# Side-chain substitutions in a minibinder against a bacterial DUF7710 domain-containing protein

Target sequence: MEFVWVFNGEGSRFASAAFSELILADTWIKQHQLTGVLTRYPINIGVYDWAIENGFFKVSKEAHIDSQFIGKFTTAGMEHYHYINGERD

Starting minibinder, 93 residues: MRYSELSPEQKEVVELFLDSYFGGGSPTAERLVRAVEEGNAEDVARALEGEDGKSYSKREVLLDMRRYIKSSSPEDAEILRVFYRDLKRLLSQ

Co-folded model of the target and the binder:
């Protein structure tokens, strides 16, 4: 399964970068002294579906299949790193 | 206002986030909600320590929740902030 590293700056609703490798993202975040979160996203599969396939989430209520829930889905199971002024927190 | 004072419909907003974040049917999500509702700081901390290498950083959970709140509708964000403030208060004890 292919992955991409996506960076979201503090206070932004939008991602500002995507990288194929963690080292590239880490270098860029350090270079610009950025604060935000870097998250590893699977490619060609939604996070909700990925979480179910990998055992991070189990559907147990009708609300869990609502489009608003799926569209906003997030999980602690996705590898992610918080940065403060270019350094991992 | 405290999380325990929210209506069942409002509490569902919080429960759905926690289901998503910790996983549906997760012992962590259930323990955390109960601890926050009861105002029990020790039980909040214990819920995040988990078991079998699935511990959660207090700081990371709070940062992740803040990010989720910023992407929520104004109505949901206000509800989530009630839980967030109680959680943060209990974690600081």
């Amino acid at each position: 399964m292919e992955f991409v590293w996506v960076f979201n700056g503090e206070g932004s609703r939008f991602a500002s970068a995507a990288f194929s490798e963690l080292i590239l993202a880490d270098t860029w975040i350090k270079q610009h002294q950025l604060t935000g979160v870097l998250t590893r996203y699977p490619i060609n599969i939604g996070v909700y579906d990925w979480a179910i396939e990998n055992g991070f989430f189990k559907v147990s209520k009708e609300a869990h299949i609502d489009s608003q829930f799926i569209g906003k889905f997030t999980t602690a199971g996705m590898e992610h790193y918080h940065y403060i002024n270019g350094e991992r927190d | 206002m405290r999380y325990s004072e929210l209506s069942p419909e409002q509490k569902e907003v919080v429960e759905l986030f926690l289901d998503s974040y910790f996983g549906g049917g997760s012992p962590t999500a259930e323990r955390l909600v109960r601890a926050v509702e009861e105002g029990n700081a020790e039980d909040v901390a214990r819920a995040l320590e988990g078991e079998d290498g699935k511990s959660y950083s207090k700081r990371e959970v709070l940062l992740d929740m803040r990010r989720y709140i910023k992407s929520s509708s104004p109505e949901d964000a206000e509800i989530l902030r009630v839980f967030y403030r109680d959680l943060k208060r209990l974690l600081s004890q």

The binder meets the target mainly through helices 1 and 4. Helix 1 lies against target Lys61, His64, Phe69 and the Phe73 to Ala76 loop, while helix 4 crosses strands bearing target Val37, His80 and His82 and reaches target Arg13.

All structures and binding outcomes described here are computed predictions, not measurements. Each round makes substitutions in the reference, the best binder so far, and is compared with it.

## Round 1: Tyr21Val and Leu63Tyr

Together, Tyr21Val in helix 1 and Leu63Tyr in helix 4 come out behind in the prediction and are discarded. Tyr21 rests against target Thr75 and Ala76 and forms backbone hydrogen bonds with that loop, whereas valine keeps no stable contact. Tyr63 extends leucine's contact with target His82 to Val37, Ala76 and His80, but binder Asp64 loses its hydrogen bond to target His80. Either substitution could be responsible.

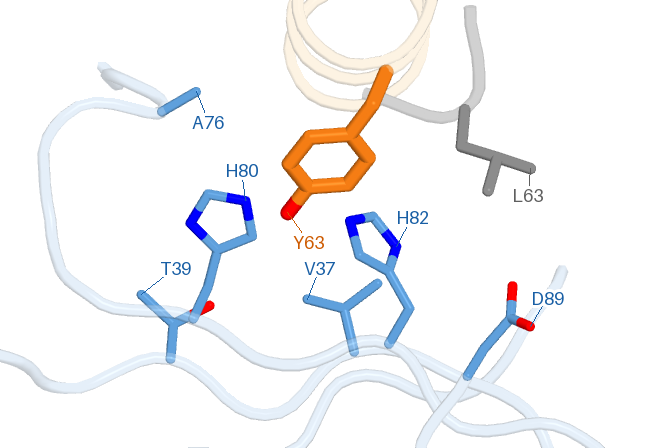
Leu63Tyr near target Val37, Ala76, His80 and His82, with the old side chain gray, the new one orange and target residues blue. In every panel, a dashed line is a polar contact in that particular model; the discussion ignores those that don't recur across predictions.

## Round 2: Phe17Met

Phe17Met, in helix 1, leaves predicted binding unchanged and is not retained. The ring lies against target Thr74, while the flexible methionine finds no lasting partner, which suggests that this contact contributes little.

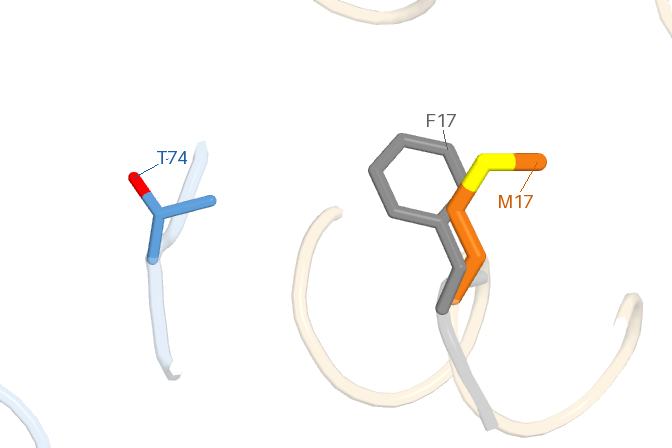
Phe17Met beside target Thr74.

## Round 3: Glu15Arg and Leu63Asn

With Glu15Arg in helix 1 and Leu63Asn in helix 4, the binder is predicted to bind more weakly, so the reference stands. Arginine gives up the salt bridge from Glu15 to target Lys61, although binder Glu12 now pairs with that lysine. Asparagine still meets target His82 but is more polar than leucine. Charge reversal and loss of nonpolar surface are both plausible costs.

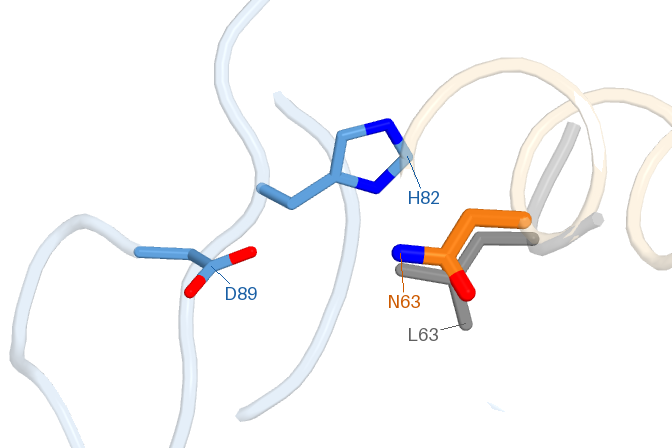
Leu63Asn with target His82 and Asp89.

## Round 4: Asp19Met

Asp19Met, in helix 1, falls far behind in the prediction and is rejected. Aspartate forms a salt bridge with target Lys61 and lies against target His64, to which it is hydrogen-bonded. Methionine has no charge and is a poor hydrogen-bond partner. The complex can no longer be modelled with confidence, suggesting that these polar interactions anchor the helix.

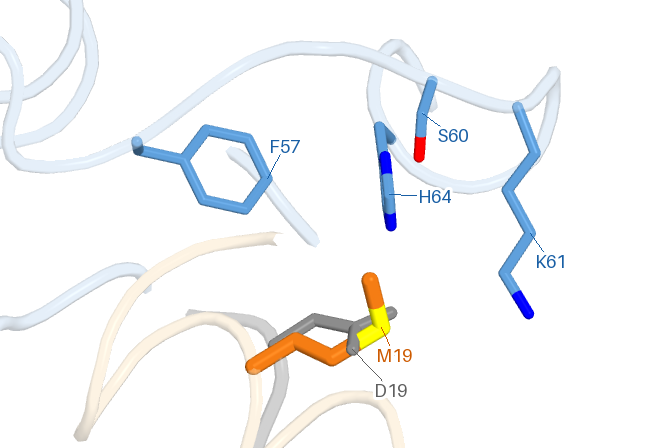
Asp19Met among target Phe57, Ser60, Lys61 and His64.

## Round 5: Gly24Ser

Predicted binding is improved by Gly24Ser, in the loop after helix 1, and this design becomes the reference. Glycine only grazes target Phe57 and Lys58, whereas serine hydrogen-bonds to the backbone of Lys58. A small polar side chain plausibly secures the loop without crowding it. The salt bridge from binder Glu12 to target Lys61 also appears, but it brought no net gain in rounds 2 and 3.

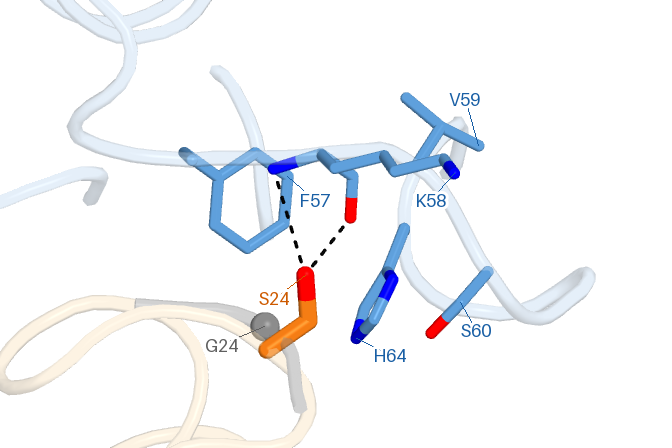
Gly24Ser beside the target segment from Phe57 to Ser60 and target His64.

## Round 6: Glu60Asp and Lys70Leu

The helix 4 pair Glu60Asp and Lys70Leu outperforms the reference in silico, and both are carried forward. Shortening the acid at position 60 largely withdraws it from target His82. Lys70 lies against target Gly11, while leucine covers Gly11, Ser12 and Arg13, with a backbone hydrogen bond to Arg13. Broader packing and removal of a positive charge near that arginine could both help, although neither substitution is tested alone.

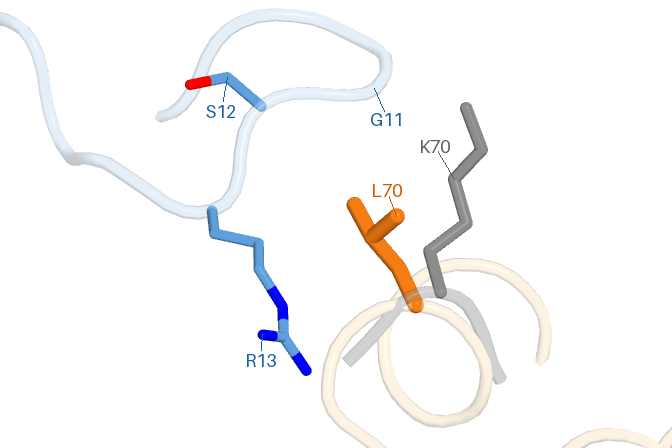
Lys70Leu against target Gly11, Ser12 and Arg13.

## Round 7: Ser20Leu and Tyr68Asp

Combining Ser20Leu in helix 1 with Tyr68Asp in helix 4 greatly reduces predicted binding, and neither is kept. Ser20 sits against target Phe69 and Phe73 and hydrogen-bonds to the backbone of Thr74, while Tyr68 leans on target Lys72 and Thr74. No reliable binding arrangement emerges for the variant. Leucine lacks the hydroxyl and may be too large, and aspartate cannot supply tyrosine's broad packing surface.

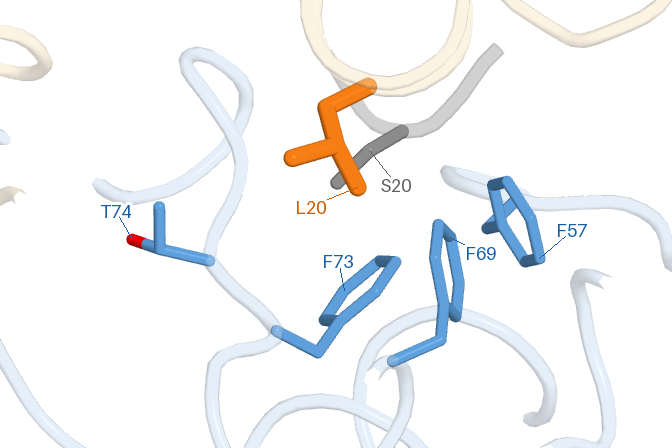
Ser20Leu near target Phe57, Phe69, Phe73 and Thr74.

## Round 8: Asp19Asn

The binder carrying Asp19Asn in helix 1 is predicted to bind far more weakly and is set aside. Asparagine preserves aspartate's size, yet loses the interactions with target Lys61 and His64 and only brushes Phe57. Binder Glu15 also parts from target Lys61, and binder Asp64 from target His80. Together with the methionine result, this points to a need for the negative charge.

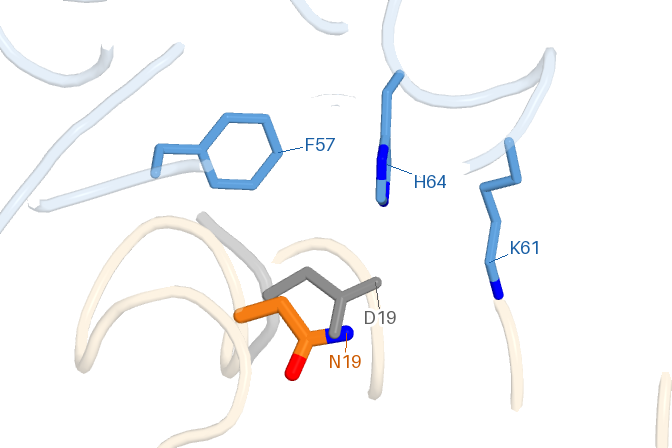
Asp19Asn with target Phe57, Lys61 and His64.

## Round 9: Ser71Gln

Ser71Gln, in helix 4, is level with the reference in the prediction and is not adopted. Serine makes only glancing contact with target Arg13 and Lys72, and glutamine with Lys72 alone. The position appears peripheral enough to accommodate a longer side chain without benefiting from it.

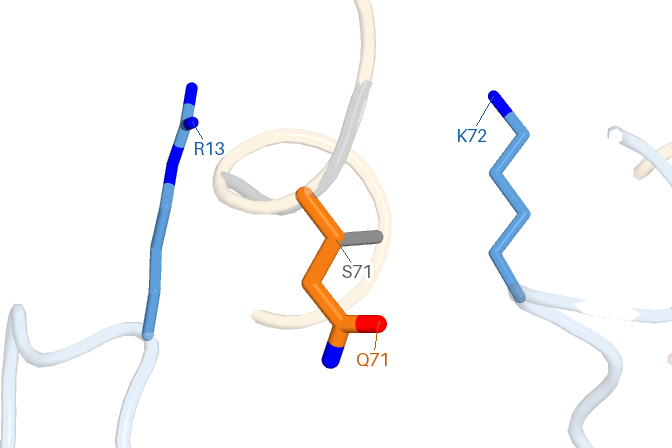
Ser71Gln near target Arg13 and Lys72.

## Round 10: Leu63Gln

Leu63Gln, in helix 4, underperforms in silico, so leucine stays. Glutamine keeps the packing against target His82 and adds a hydrogen bond to it. However, binder Asp64 loses its hold on target His80 and His82, with binder Asp60 bonding to them instead. The rearranged polar network seems a poor exchange for leucine's nonpolar contact and the original Asp64 geometry.

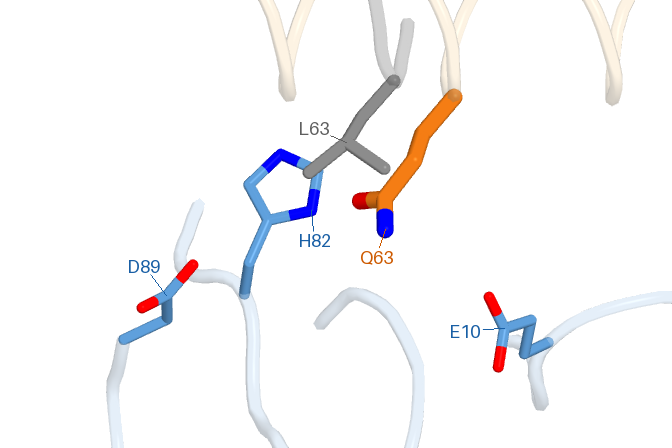
Leu63Gln with target Glu10, His82 and Asp89.

## Round 11: Asp19Gln and Arg67Phe

Predicted binding is sharply reduced by Asp19Gln in helix 1 with Arg67Phe in helix 4, and the pair is dropped. Glutamine leaves target Lys61 and His64 and merely skims Phe56, Phe57 and Lys58. Phenylalanine contacts target Val37, as arginine does. The binder settles in a different position, separating its Leu16 from target Ala63 and its Ser20 from target Phe69. Losing the charge at position 19 could be sufficient explanation, so the effect of Phe67 remains unknown.

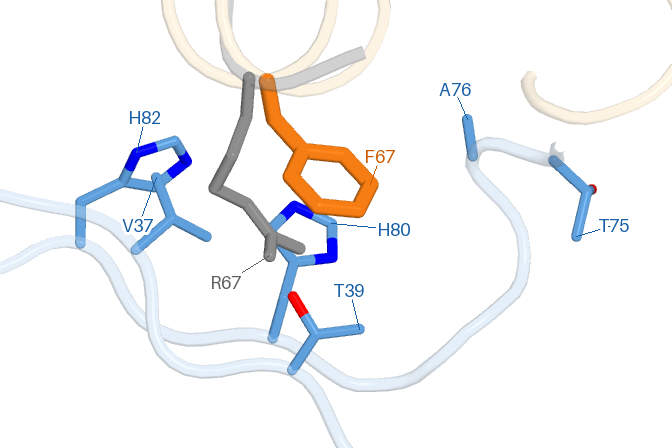
Arg67Phe near target Val37, Thr39, Thr75, Ala76, His80 and His82, with the old binder superposed on the new pose.

## Round 12: Glu15Gln and Tyr56Lys

Glu15Gln in helix 1 and the loop substitution Tyr56Lys together come out behind in the prediction, leaving the reference in place. Neutral glutamine cannot keep the salt bridge to target Lys61. Tyrosine rests on target Ala76, whereas lysine is only loosely associated with Ala76 and His80. The cost may lie in the lost charge, the lost ring or both.

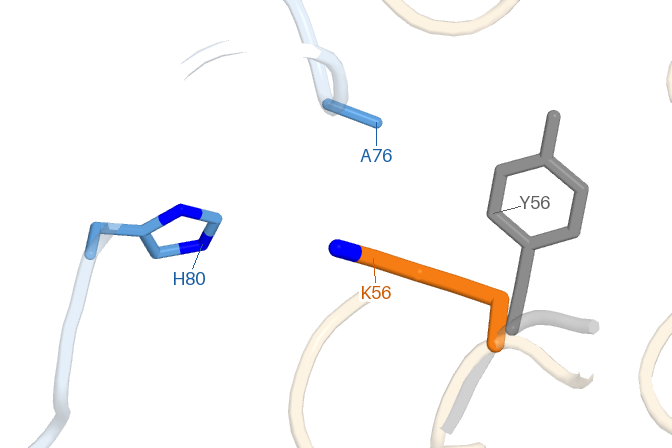
Tyr56Lys near target Ala76 and His80.

## Round 13: Ser24Pro and Arg59Ser

The loop substitution Ser24Pro, paired with Arg59Ser in helix 4, underperforms by a wide margin in silico and is not carried forward. Proline gains packing against target Phe57, Lys58 and His64, but forfeits the hydrogen bond to the Lys58 backbone and restricts the loop. Ser59 is too short and lacks the charge to replace arginine's salt bridge with target Asp89. The added packing apparently cannot offset these changes, whose separate costs are unresolved.

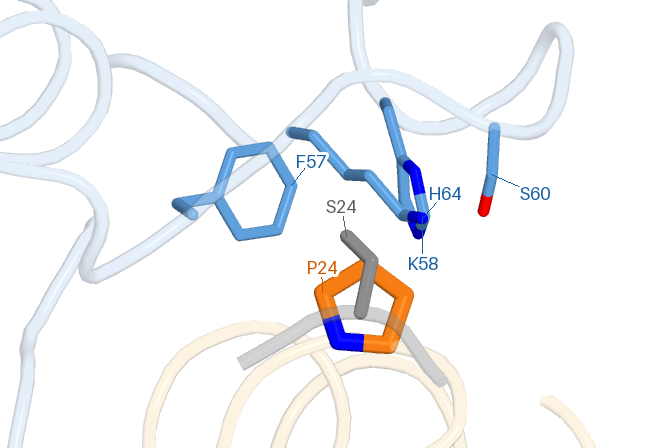
Ser24Pro among target Phe57, Lys58, Ser60 and His64.

## Round 14: Ser20Tyr and Tyr68His

With Ser20Tyr in helix 1 and Tyr68His in helix 4, predicted binding is much reduced, and the reference is retained. The variant yields no trustworthy complex. Tyrosine probably overfills serine's place beside target Phe69 and Phe73, and histidine offers a smaller ring to target Lys72 and Thr74. Crowding at position 20 would also fit round 7, but position 68 changes in both cases.

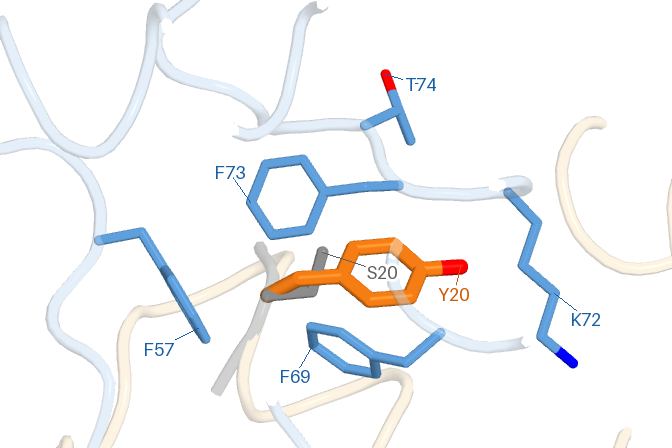
Ser20Tyr near target Phe57, Phe69, Lys72, Phe73 and Thr74.

## Round 15: Leu63Arg and Asp64Thr

The helix 4 neighbors Leu63Arg and Asp64Thr give a binder predicted to bind more weakly, and both are discarded. Arginine adds a hydrogen bond to leucine's packing with target His82. Threonine abandons aspartate's bonds to target His80 and His82 and contacts Thr74 instead. As in round 10, binder Asp60 takes over the histidines, apparently without making up the difference.

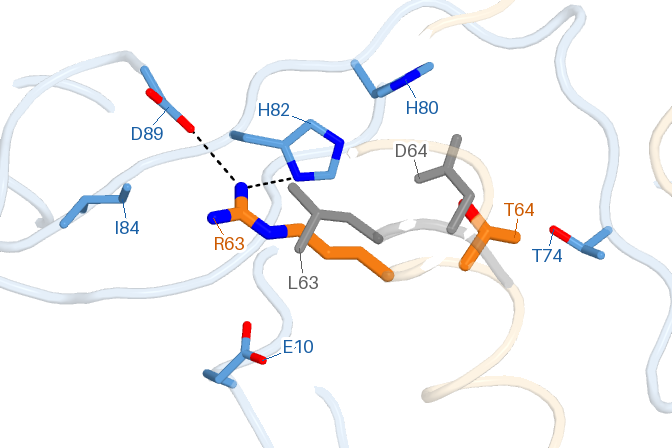
Leu63Arg and Asp64Thr with target Glu10, Thr74, His80, His82, Ile84 and Asp89.

## Round 16: Glu15Asp

Predicted binding is unchanged by Glu15Asp in helix 1, and glutamate is kept. The shorter acid scarcely reaches target Lys61, so this salt bridge seems dispensable, perhaps because binder Glu12 and Asp19 also serve that lysine. Negative charge may still matter, since the arginine and glutamine variants fall behind, though each includes a second substitution.

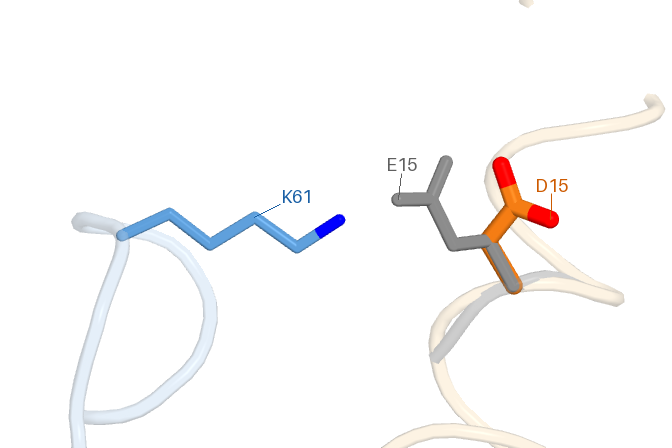
Glu15Asp beside target Lys61.

## Round 17: Leu70Met

Leu70Met, in helix 4, makes no appreciable difference in silico, and the reference keeps leucine. Methionine still covers target Gly11 and Ser12 but loses the packing and backbone hydrogen bond with Arg13. An uncharged, nonpolar side chain over this loop may therefore matter more than direct contact with the arginine.

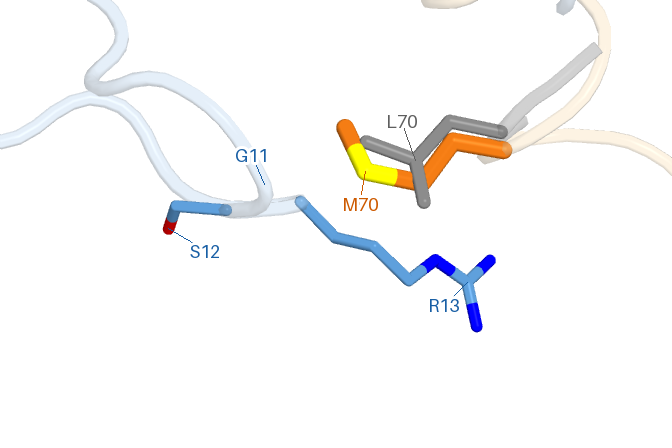
Leu70Met against target Gly11, Ser12 and Arg13.

## Round 18: Leu63Ala

Leu63Ala, in helix 4, comes out behind in the prediction and is not kept. Alanine hardly reaches target His82, binder Asp64 loses target His80, and binder Asp60 approaches the like charge of target Asp89. Leucine thus appears to offer a useful combination of size and nonpolar character, which may also keep the neighboring acids in position.

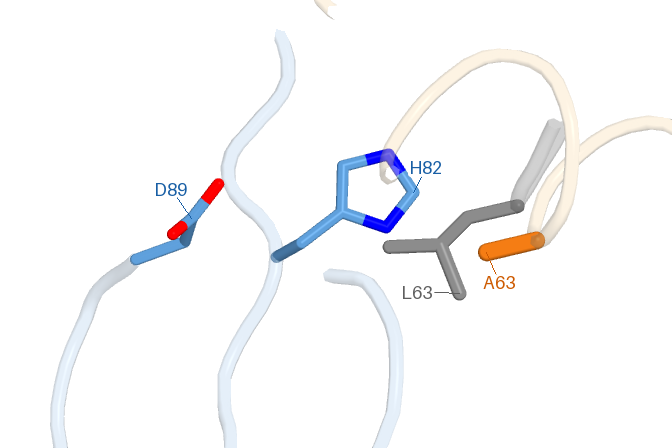
Leu63Ala with target His82 and Asp89.

## The final design

The best design overall is the reference established in round 6, carrying Gly24Ser, Glu60Asp and Lys70Leu. It comes out far ahead of the starting binder in the prediction, and its interface is modelled with confidence.

Final sequence: MRYSELSPEQKEVVELFLDSYFGSGSPTAERLVRAVEEGNAEDVARALEGEDGKSYSKRDVLLDMRRYILSSSPEDAEILRVFYRDLKRLLSQ

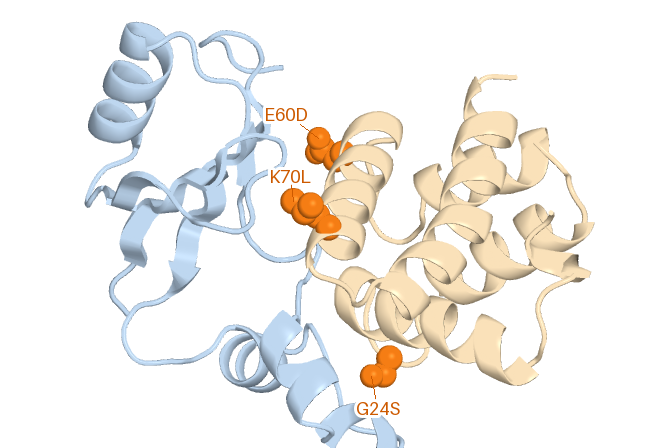
The whole final complex, with the target pale blue, the binder pale orange and side chains that differ from the start shown as orange spheres.

## What the target favors in a binder

The predictions most clearly favor aspartate at binder position 19, facing target Lys61 and His64. Even the closely similar asparagine carries a large predicted penalty. Nearby, they favor serine at binder position 24, bonded to the backbone of target Lys58.

In helix 4, they favor leucine at position 63 against target His82, with Asp64 bonded to target His80 and His82. Shrinking position 63 or making it polar is best avoided, even when a new hydrogen bond results. Leucine or methionine suits binder position 70 over target Gly11 and Ser12, although the gain from leucine is seen only alongside Asp60.

Paired substitutions give less certain support for keeping a small Ser20 beside the target's phenylalanines, aromatic Tyr21, Tyr56 and Tyr68 along the target's Lys72 to Ala76 stretch, and Arg59 opposite target Asp89. They also caution against bulk at position 20, proline at 24 and loss of the acid at 15. Binder positions 17 and 71 tolerate the changes tried. Overall, the predictions favor preserving the charged anchor and the snug nonpolar contacts while adding modest interactions with the target's flanking loops.